# Designing a minibinder against Escherichia coli HslJ

The target is the heat shock protein HslJ from Escherichia coli.

Target sequence: MKKVAAFVALSLLMAGCVSNDKIAVTPEQLQHHRFVLESVNGKPVTSDKNPPEISFGEKMMISGSMCNRFSGEGKLSNGELTAKGLAMTRMMCANPQLNELDNTISEMLKEGAQVDLTANQLTLATAKQTLTYKLADLMN

Starting binder, 67 residues: SDFDYSKYIMTADASIDKKTGSVLYTFYFTDKNGKEHSFKKKAPKYDDENFFKAYKDFLKFIKETVQ

Predicted starting complex, target first:
């Protein structure tokens, strides 16, 4: 008579709990850097003299431009970047893409954008929009 | 971080002197009672750095105005 109750099927796998989690981008990785916009939704940005930019300062303060200049109080939490107190100038540019990008960046920062940072590339992404920037912080 | 600016609707304008390239930034916020306030700051150039400097002064103006 054998008690083969053999319900060893409980050997559940601690190993499946964590795999390939990226460490979330930190404020220190962003602060005191300047990034220049290269593409919107995978399409290169055509710019002439003053390409769109975003920079992060002390306390995650945000400064940048598309058509207009903007500033806000940044918060980075679990890889999501938001801004509060966002102020932007209200000029019109001849380039209509830049006018549209004013709305794009304002909405992304108000709703929250996922942040990915590689050695030289910053990506801000929502369900609708992806902005890709290149590191340009040669001056600090 | 200590003061919650998210309660306030903010807008800005820039007026550029074409001869000198200097700028007058005007910031507006609407307080909880619906009153609009304005803050003006002159700067030598219309650029991100000068706008950010003016923005920081504007945040201080909001705090001082509503406290």
């Amino acid at each position: 008579m054998k008690k083969v109750a053999a319900f060893v099927a409980l050997s559940l796998l601690m190993a499946g709990c964590v795999s390939n989690d990226k460490i979330a981008v930190t404020p220190e990785q962003l602060q005191h850097h300047r990034f220049v916009l290269e593409s919107v939704n995978g399409k290169p940005v055509t710019s002439d003299k003053n390409p769109p930019e975003i920079s992060f300062g002390e306390k995650m303060m945000i400064s940048g431009s598309m058509c207009n200049r903007f500033s806000g109080e940044g918060k980075l939490s679990n890889g999501e970047l938001t801004a509060k107190g966002l102020a932007m100038t209200r000029m019109m540019c001849a380039n209509p893409q830049l006018n549209e990008l004013d709305n794009t960046i304002s909405e992304m920062l108000k709703e929250g954008a996922q942040v990915d940072l590689t050695a030289n590339q910053l990506t801000l992404a929502t369900a609708k929009q992806t902005l890709t920037y290149k590191l340009a912080d040669l001056m600090n | 971080s200590d003061f919650d600016y998210s309660k306030y609707i903010m807008t800005a304008d820039a007026s550029i002197d074409k001869k000198t390239g200097s700028v007058l930034y005007t910031f507006y916020f609407t307080d909880k009672n619906g009153k609009e306030h304005s803050f003006k700051k002159k700067a030598p150039k219309y650029d991100d750095e000068n706008f950010f400097k003016a923005y920081k002064d504007f945040l201080k103006f909001i705090k001082e105005t509503v406290q």

The site lies mainly on the target's strands and loops from Met61 to Met91, where small residues such as Gly64, Ser71 and Ala87 sit among methionines and arginines. The starting binder meets it chiefly through its first strand and first helix. All structures and binding effects described here are computed predictions, not measurements.

## Trial 1

Mutating the binder's alanine 12 to tryptophan and phenylalanine 27 to aspartate appears highly detrimental to predicted binding. In the starting design, first-strand Ala12 hydrogen-bonds through its backbone to target Met88 and Arg90, while second-strand Phe27 rests on target Ala87. The variant cannot be placed reliably. Crowding at 12 or a charge at nonpolar 27 could be responsible, and the starting design remains the running best.

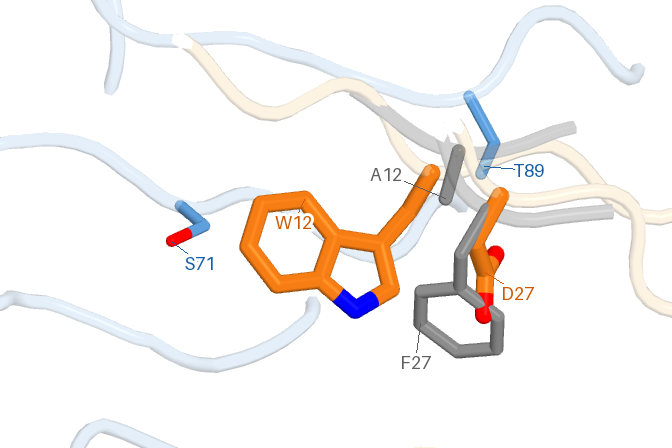
Alanine 12 to tryptophan and phenylalanine 27 to aspartate near target Ser71 and Thr89, with the old binder overlaid on the new pose (old side chains gray, new orange, target residues blue). These views use one predicted model apiece and draw its polar contacts as dashes; the text goes by what most predictions agree on, which may be fewer bonds.

## Trial 2

Compared with the running best, threonine 11 to serine with aspartate 48 to asparagine is predicted to bind better. Strand position 11 only grazes the target either way. In the first helix, Asp48 forms a salt bridge with target Arg69 but lies near the negative target Glu53. Neutral Asn48 hydrogen-bonds to target Ser65 and Arg69, plausibly relieving that repulsion, although neither mutation is tested alone. Both carry forward.

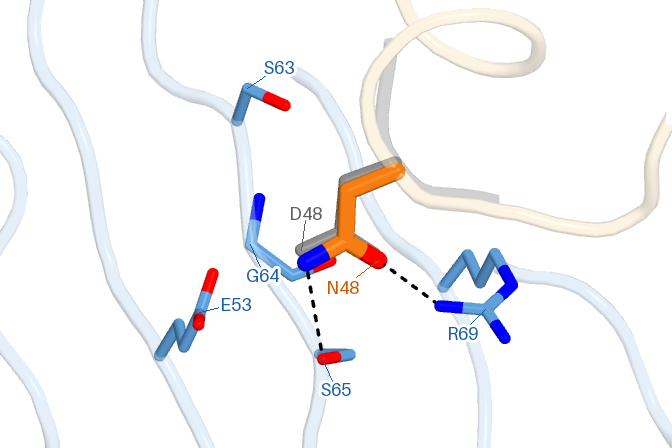
Aspartate 48 to asparagine, with target Glu53, Ser65 and Arg69.

## Trial 3

The phenylalanine 52 to leucine variant is expected to bind about as well as the running best. Both side chains reach from the first helix to target Met61 and Ser63, suggesting that this contact needs no aromatic ring. Phe52 stays.

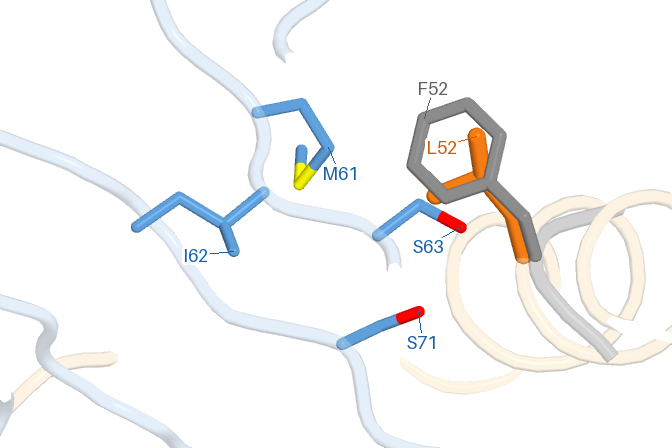
Phenylalanine 52 to leucine, with target Met61 and Ser63.

## Trial 4

In the prediction, tyrosine 55 to threonine performs on par with the running best. Helical Tyr55 covers target Ser71, Gly72 and Ala87, whereas the shorter threonine reaches only Ser71. New contacts from binder Ser6, Met10 and Ser11 may offset the loss. Tyr55 stays.

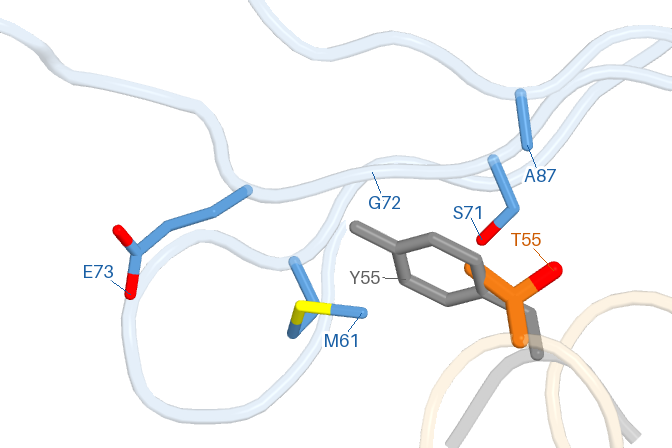
Tyrosine 55 to threonine, with target Ser71, Gly72 and Ala87.

## Trial 5

The bottom line on methionine 10 to isoleucine is slightly improved predicted binding. Met10, in the first strand, only brushes the target, while isoleucine settles against target Gly85 and Ala87. Its branched side chain favors strands and may fit these small residues more closely. Binder Ala12 loses contacts with target Met88 and Thr89, perhaps limiting the gain. Ile10 carries forward.

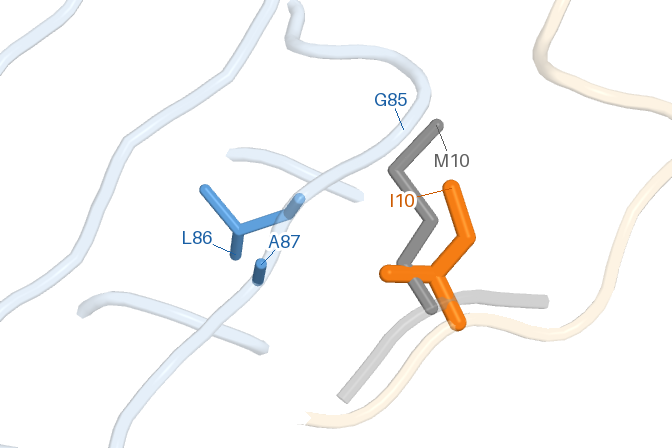
Methionine 10 to isoleucine, with target Gly85, Leu86 and Ala87.

## Trial 6

Changing isoleucine 9 to threonine would probably leave binding about the same, according to the prediction. Neither residue makes a lasting target contact from this loop position in the current pose, which may be why the added polarity matters little. Ile9 stays.

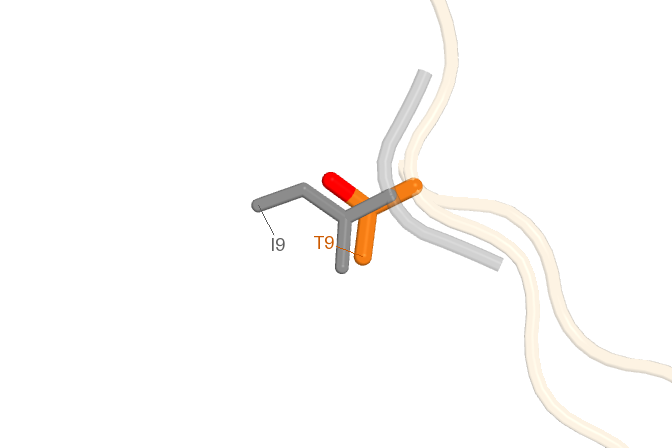
Isoleucine 9 to threonine, with no target residue near enough to draw.

## Trial 7

Phenylalanine 52 to histidine appears inconsequential for predicted binding. Histidine keeps the contacts with target Met61 and Ser63 and adds a hydrogen bond to target Ser71, while binder Tyr25 leaves target Thr89. Together with leucine, this suggests a position that accepts varied side chains of moderate bulk. Phe52 stays.

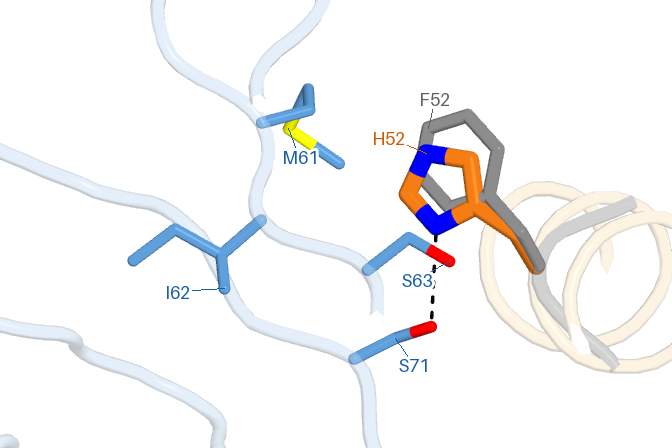
Phenylalanine 52 to histidine, with target Met61, Ser63 and Ser71.

## Trial 8

The phenylalanine 51 to isoleucine variant is predicted to bind far worse. From the first helix, Phe51 spans target Arg69, Phe70, Ser71, Ala87 and Thr89. Isoleucine retains only Arg69 and Phe70, and binder Asn48 loses its hydrogen bond to target Ser65. The flat ring seems to bridge two target strands in a way the smaller side chain cannot. Phe51 stays.

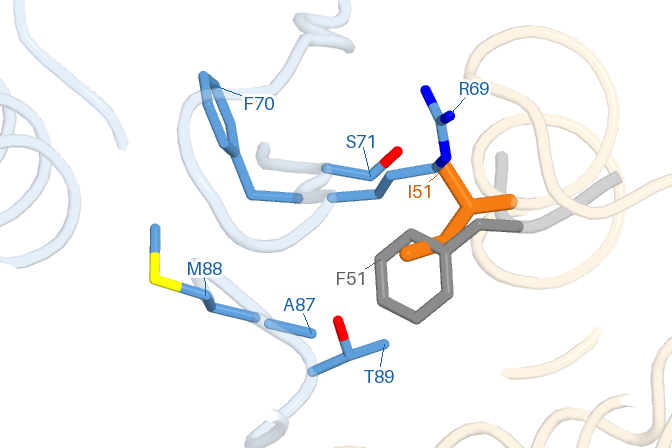
Phenylalanine 51 to isoleucine, with target Arg69, Phe70, Ala87 and Thr89.

## Trial 9

Set against the running best, asparagine 48 to proline gives worse computed binding. Proline lies against target Glu53, Gly64 and Arg69 and makes a backbone hydrogen bond to target Ser63, but asparagine's bonds to target Ser65 and Arg69 disappear. This polar patch apparently prefers a side chain that can hydrogen-bond. Asn48 stays.

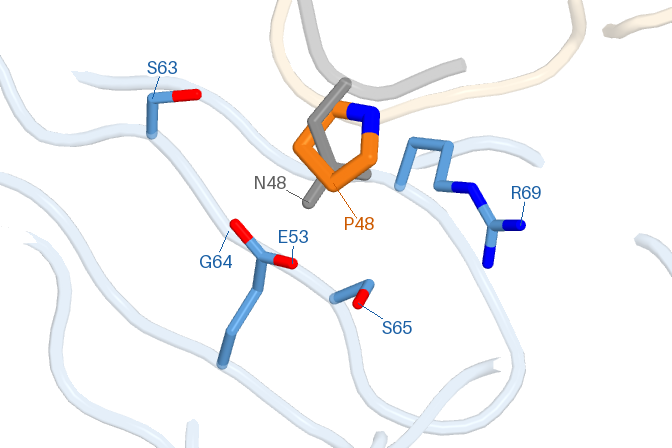
Asparagine 48 to proline, with target Glu53, Ser63, Ser65 and Arg69.

## Trial 10

Alanine 12 to leucine with lysine 56 to valine performs far worse than the running best in the prediction. Beforehand, the Ala12 backbone bonds to target Arg90 and helical Lys56 skims target Met61. Afterward, no dependable binding pose emerges. Bulk at 12 is again a suspect, but the contacts cannot separate the two mutations. Neither is kept.

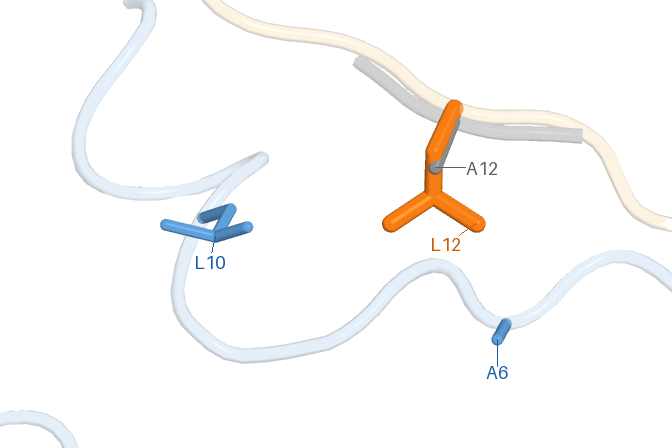
Alanine 12 to leucine near target Ala6 and Leu10, with the old binder overlaid on the new pose.

## Trial 11

For serine 6 to glutamine with tyrosine 46 to glutamine, the upshot is poorer predicted binding. Both sit in loops. Ser6 hardly reaches target Lys84, whereas Gln6 contacts target Lys75 and Lys84 and bonds to the target Glu73 backbone. Gln46 still holds target Arg69 but loses tyrosine's packing with target Met91 and hydrogen bond to target Thr89. Those losses may outweigh the gains, though neither mutation is isolated. Both are dropped.

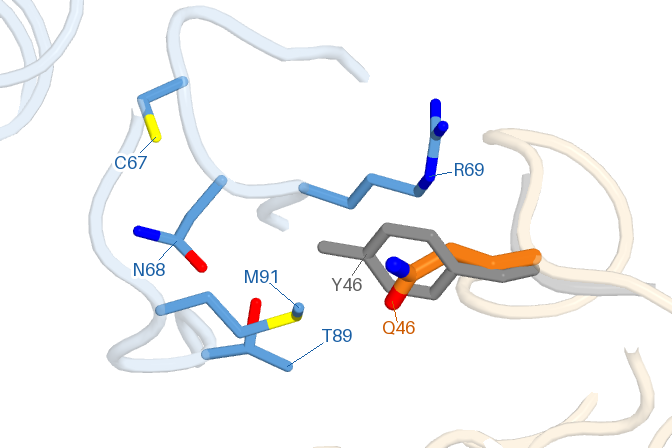
Tyrosine 46 to glutamine, with target Arg69, Thr89 and Met91.

## Trial 12

Mutating phenylalanine 51 to tryptophan would be expected to compromise binding. Tryptophan adds hydrogen bonds to target Ser71 and the target Phe70 backbone, yet both it and binder Phe27 lose touch with target Ala87. Binder Tyr46 also loses its backbone bond to target Arg69. The larger ring probably disturbs the surrounding fit, so Phe51 stays.

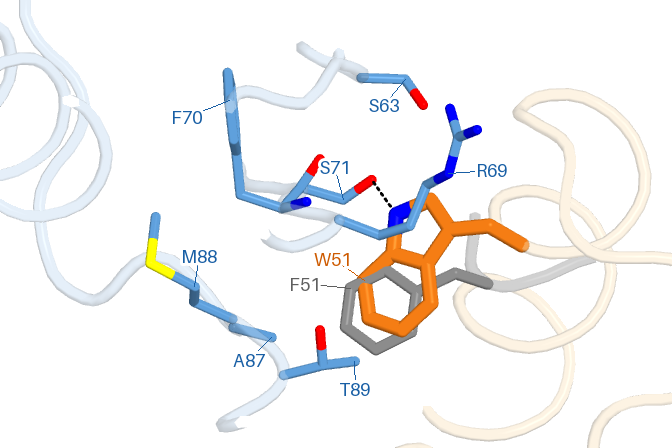
Phenylalanine 51 to tryptophan, with target Phe70, Ser71 and Ala87.

## Trial 13

Alanine 12 to valine appears to make little difference to modelled binding. Valine keeps the backbone bond to target Arg90 and adds packing against target Ala87, Met88 and Thr89, while binder Phe27 loses its Ala87 contact. A modest increase in size seems to trade one contact for others. Ala12 stays.

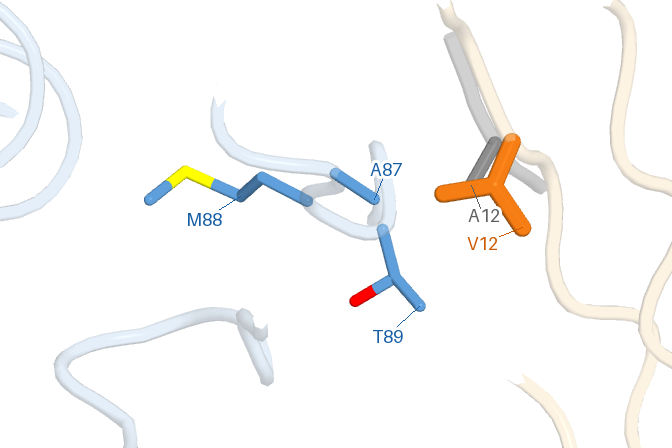
Alanine 12 to valine, with target Ala87, Met88 and Thr89.

## Trial 14

Relative to the running best, serine 11 to proline is predicted to bind better. Serine scarcely meets target Arg90, whereas proline rests against it. Binder Tyr8 gains packing with target Leu86 and Lys110 and a hydrogen bond to the target Ala83 backbone. Binder Tyr5 and Ala14 lose contacts, and Ala12's bonding rearranges into backbone pairing with target Met88 and Arg90. Proline's restricted backbone may hold this stretch in a better-fitting shape. Pro11 carries forward.

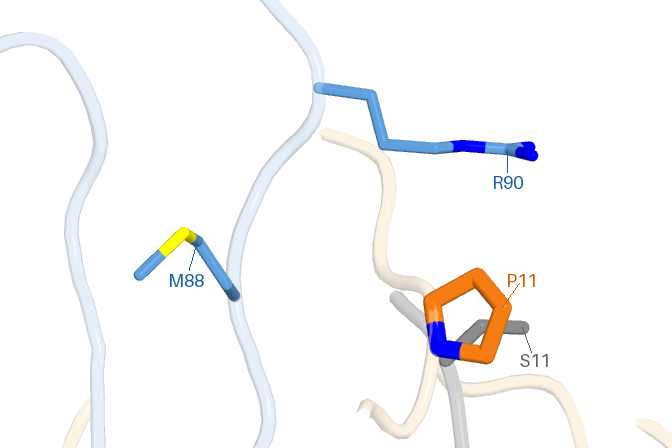
Serine 11 to proline, with target Met88 and Arg90.

## Trial 15

The variant combining tyrosine 5 to aspartate and alanine 12 to methionine is expected to bind worse. Loop residue 5 goes from a glancing contact to a salt bridge with target Lys84. Met12 lies against target Met88 and Thr89 but loses backbone pairing with Met88, and binder Tyr8 and Ile9 shed contacts. A disturbed strand could explain the result, though either mutation may contribute. Neither is kept.

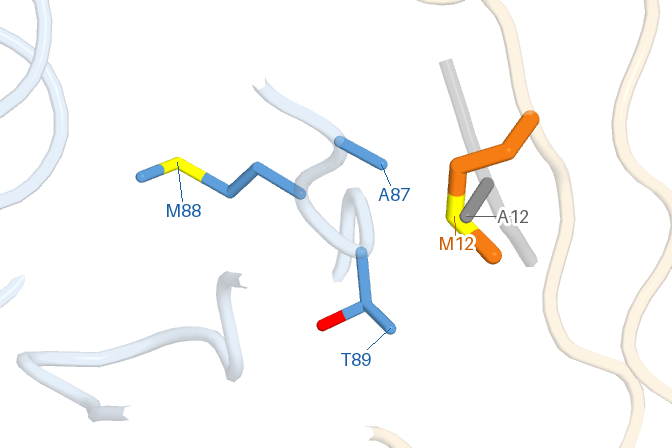
Alanine 12 to methionine, with target Ala87, Met88 and Thr89.

## Trial 16

Alanine 14 to glutamine performs worse than the running best in the prediction. Ala14, in the first strand, only skims target Thr89, while glutamine presses against target Thr89 and Met91. Binder Tyr8, however, exchanges its contacts with target Ala83, Leu86 and Lys110 for a backbone bond to target Gly85. The longer side chain may shift the whole segment. Ala14 stays.

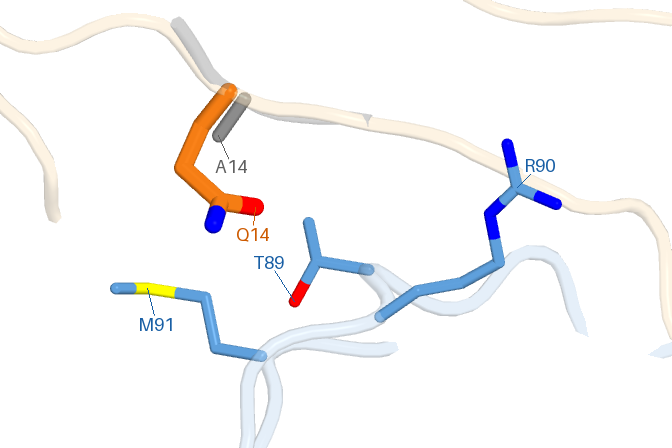
Alanine 14 to glutamine, with target Thr89, Arg90 and Met91.

## Trial 17

The verdict on proline 11 to arginine with asparagine 48 to tyrosine is much poorer predicted binding. In the running best, Pro11 meets target Arg90 and Asn48 hydrogen-bonds to target Glu53, Ser65 and Arg69. The variant has no trustworthy pose. Charge repulsion at 11 and crowding at 48 are both plausible, but neither is established. Both mutations are dropped.

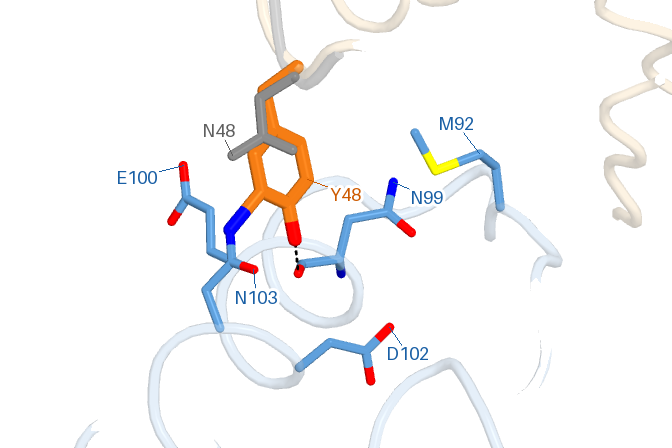
Asparagine 48 to tyrosine near target Met92, Asn99 and Glu100, with the old binder overlaid on the new pose.

## Trial 18

Changing aspartate 13 to glycine would, by prediction, weaken binding. Asp13 forms a salt bridge from the first strand to target Arg90, while glycine makes no stable contact. Losing the charge pair is the likely cause, and glycine may also loosen the strand. Asp13 stays.

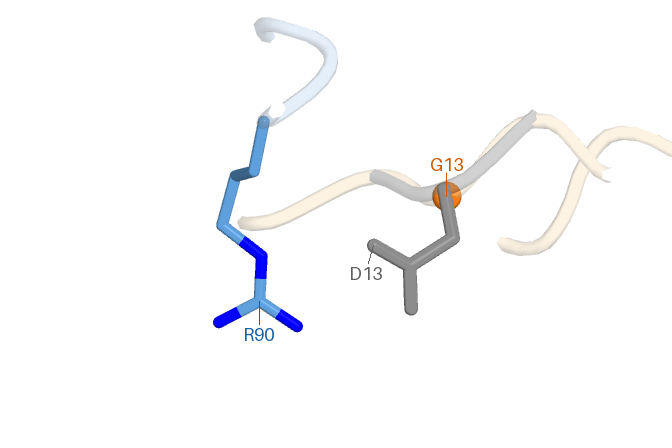
Aspartate 13 to glycine, with target Arg90.

## The final design

The overall best is the design from trial 14, which has a confidently modelled interface and is predicted to bind far better than the start. It carries methionine 10 to isoleucine, threonine 11 to proline (by way of serine) and aspartate 48 to asparagine.

Final sequence: SDFDYSKYIIPADASIDKKTGSVLYTFYFTDKNGKEHSFKKKAPKYDNENFFKAYKDFLKFIKETVQ

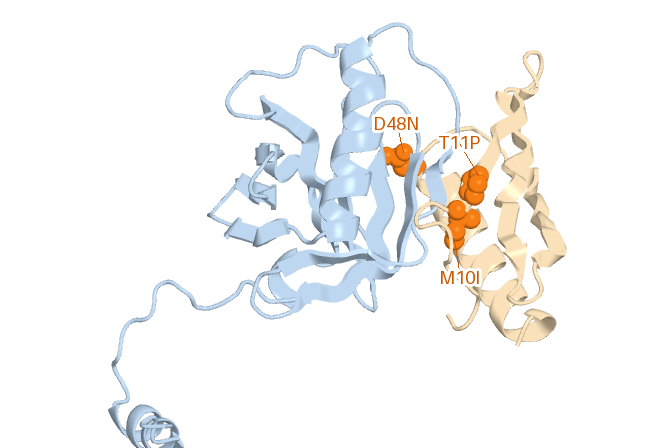
The final complex, with the target pale blue, the binder pale orange and side chains that differ from the start as orange spheres.

## What HslJ wants from a binder

The predictions favor a binder strand that pairs its backbone with target Leu86, Met88 and Arg90. Along it, they favor branched, nonpolar isoleucine at 10, proline at 11, a small residue at 12 (alanine or valine), aspartate at 13 facing target Arg90, and alanine at 14. Just before the strand, binder Tyr8 reaches target Leu86 and Lys110, and variants that disturb it fare worse.

On the helix, they favor phenylalanine at 51 to span two target strands, with isoleucine much worse and tryptophan also worse. Position 48 seems to suit a neutral hydrogen-bonding side chain among target Glu53, Ser65 and Arg69. Loop residue Tyr46 is probably worth keeping, while 52 tolerates leucine or histidine and 55 tolerates threonine.

The predictions argue against proline at 48, glycine at 13 and glutamine at 14. Large residues at 12, aspartate at 27, arginine at 11 and tyrosine at 48 also look risky, though each is seen only alongside another mutation. Overall, they favor preserving the strand pairing and the fit around binder Phe51 over adding local contacts.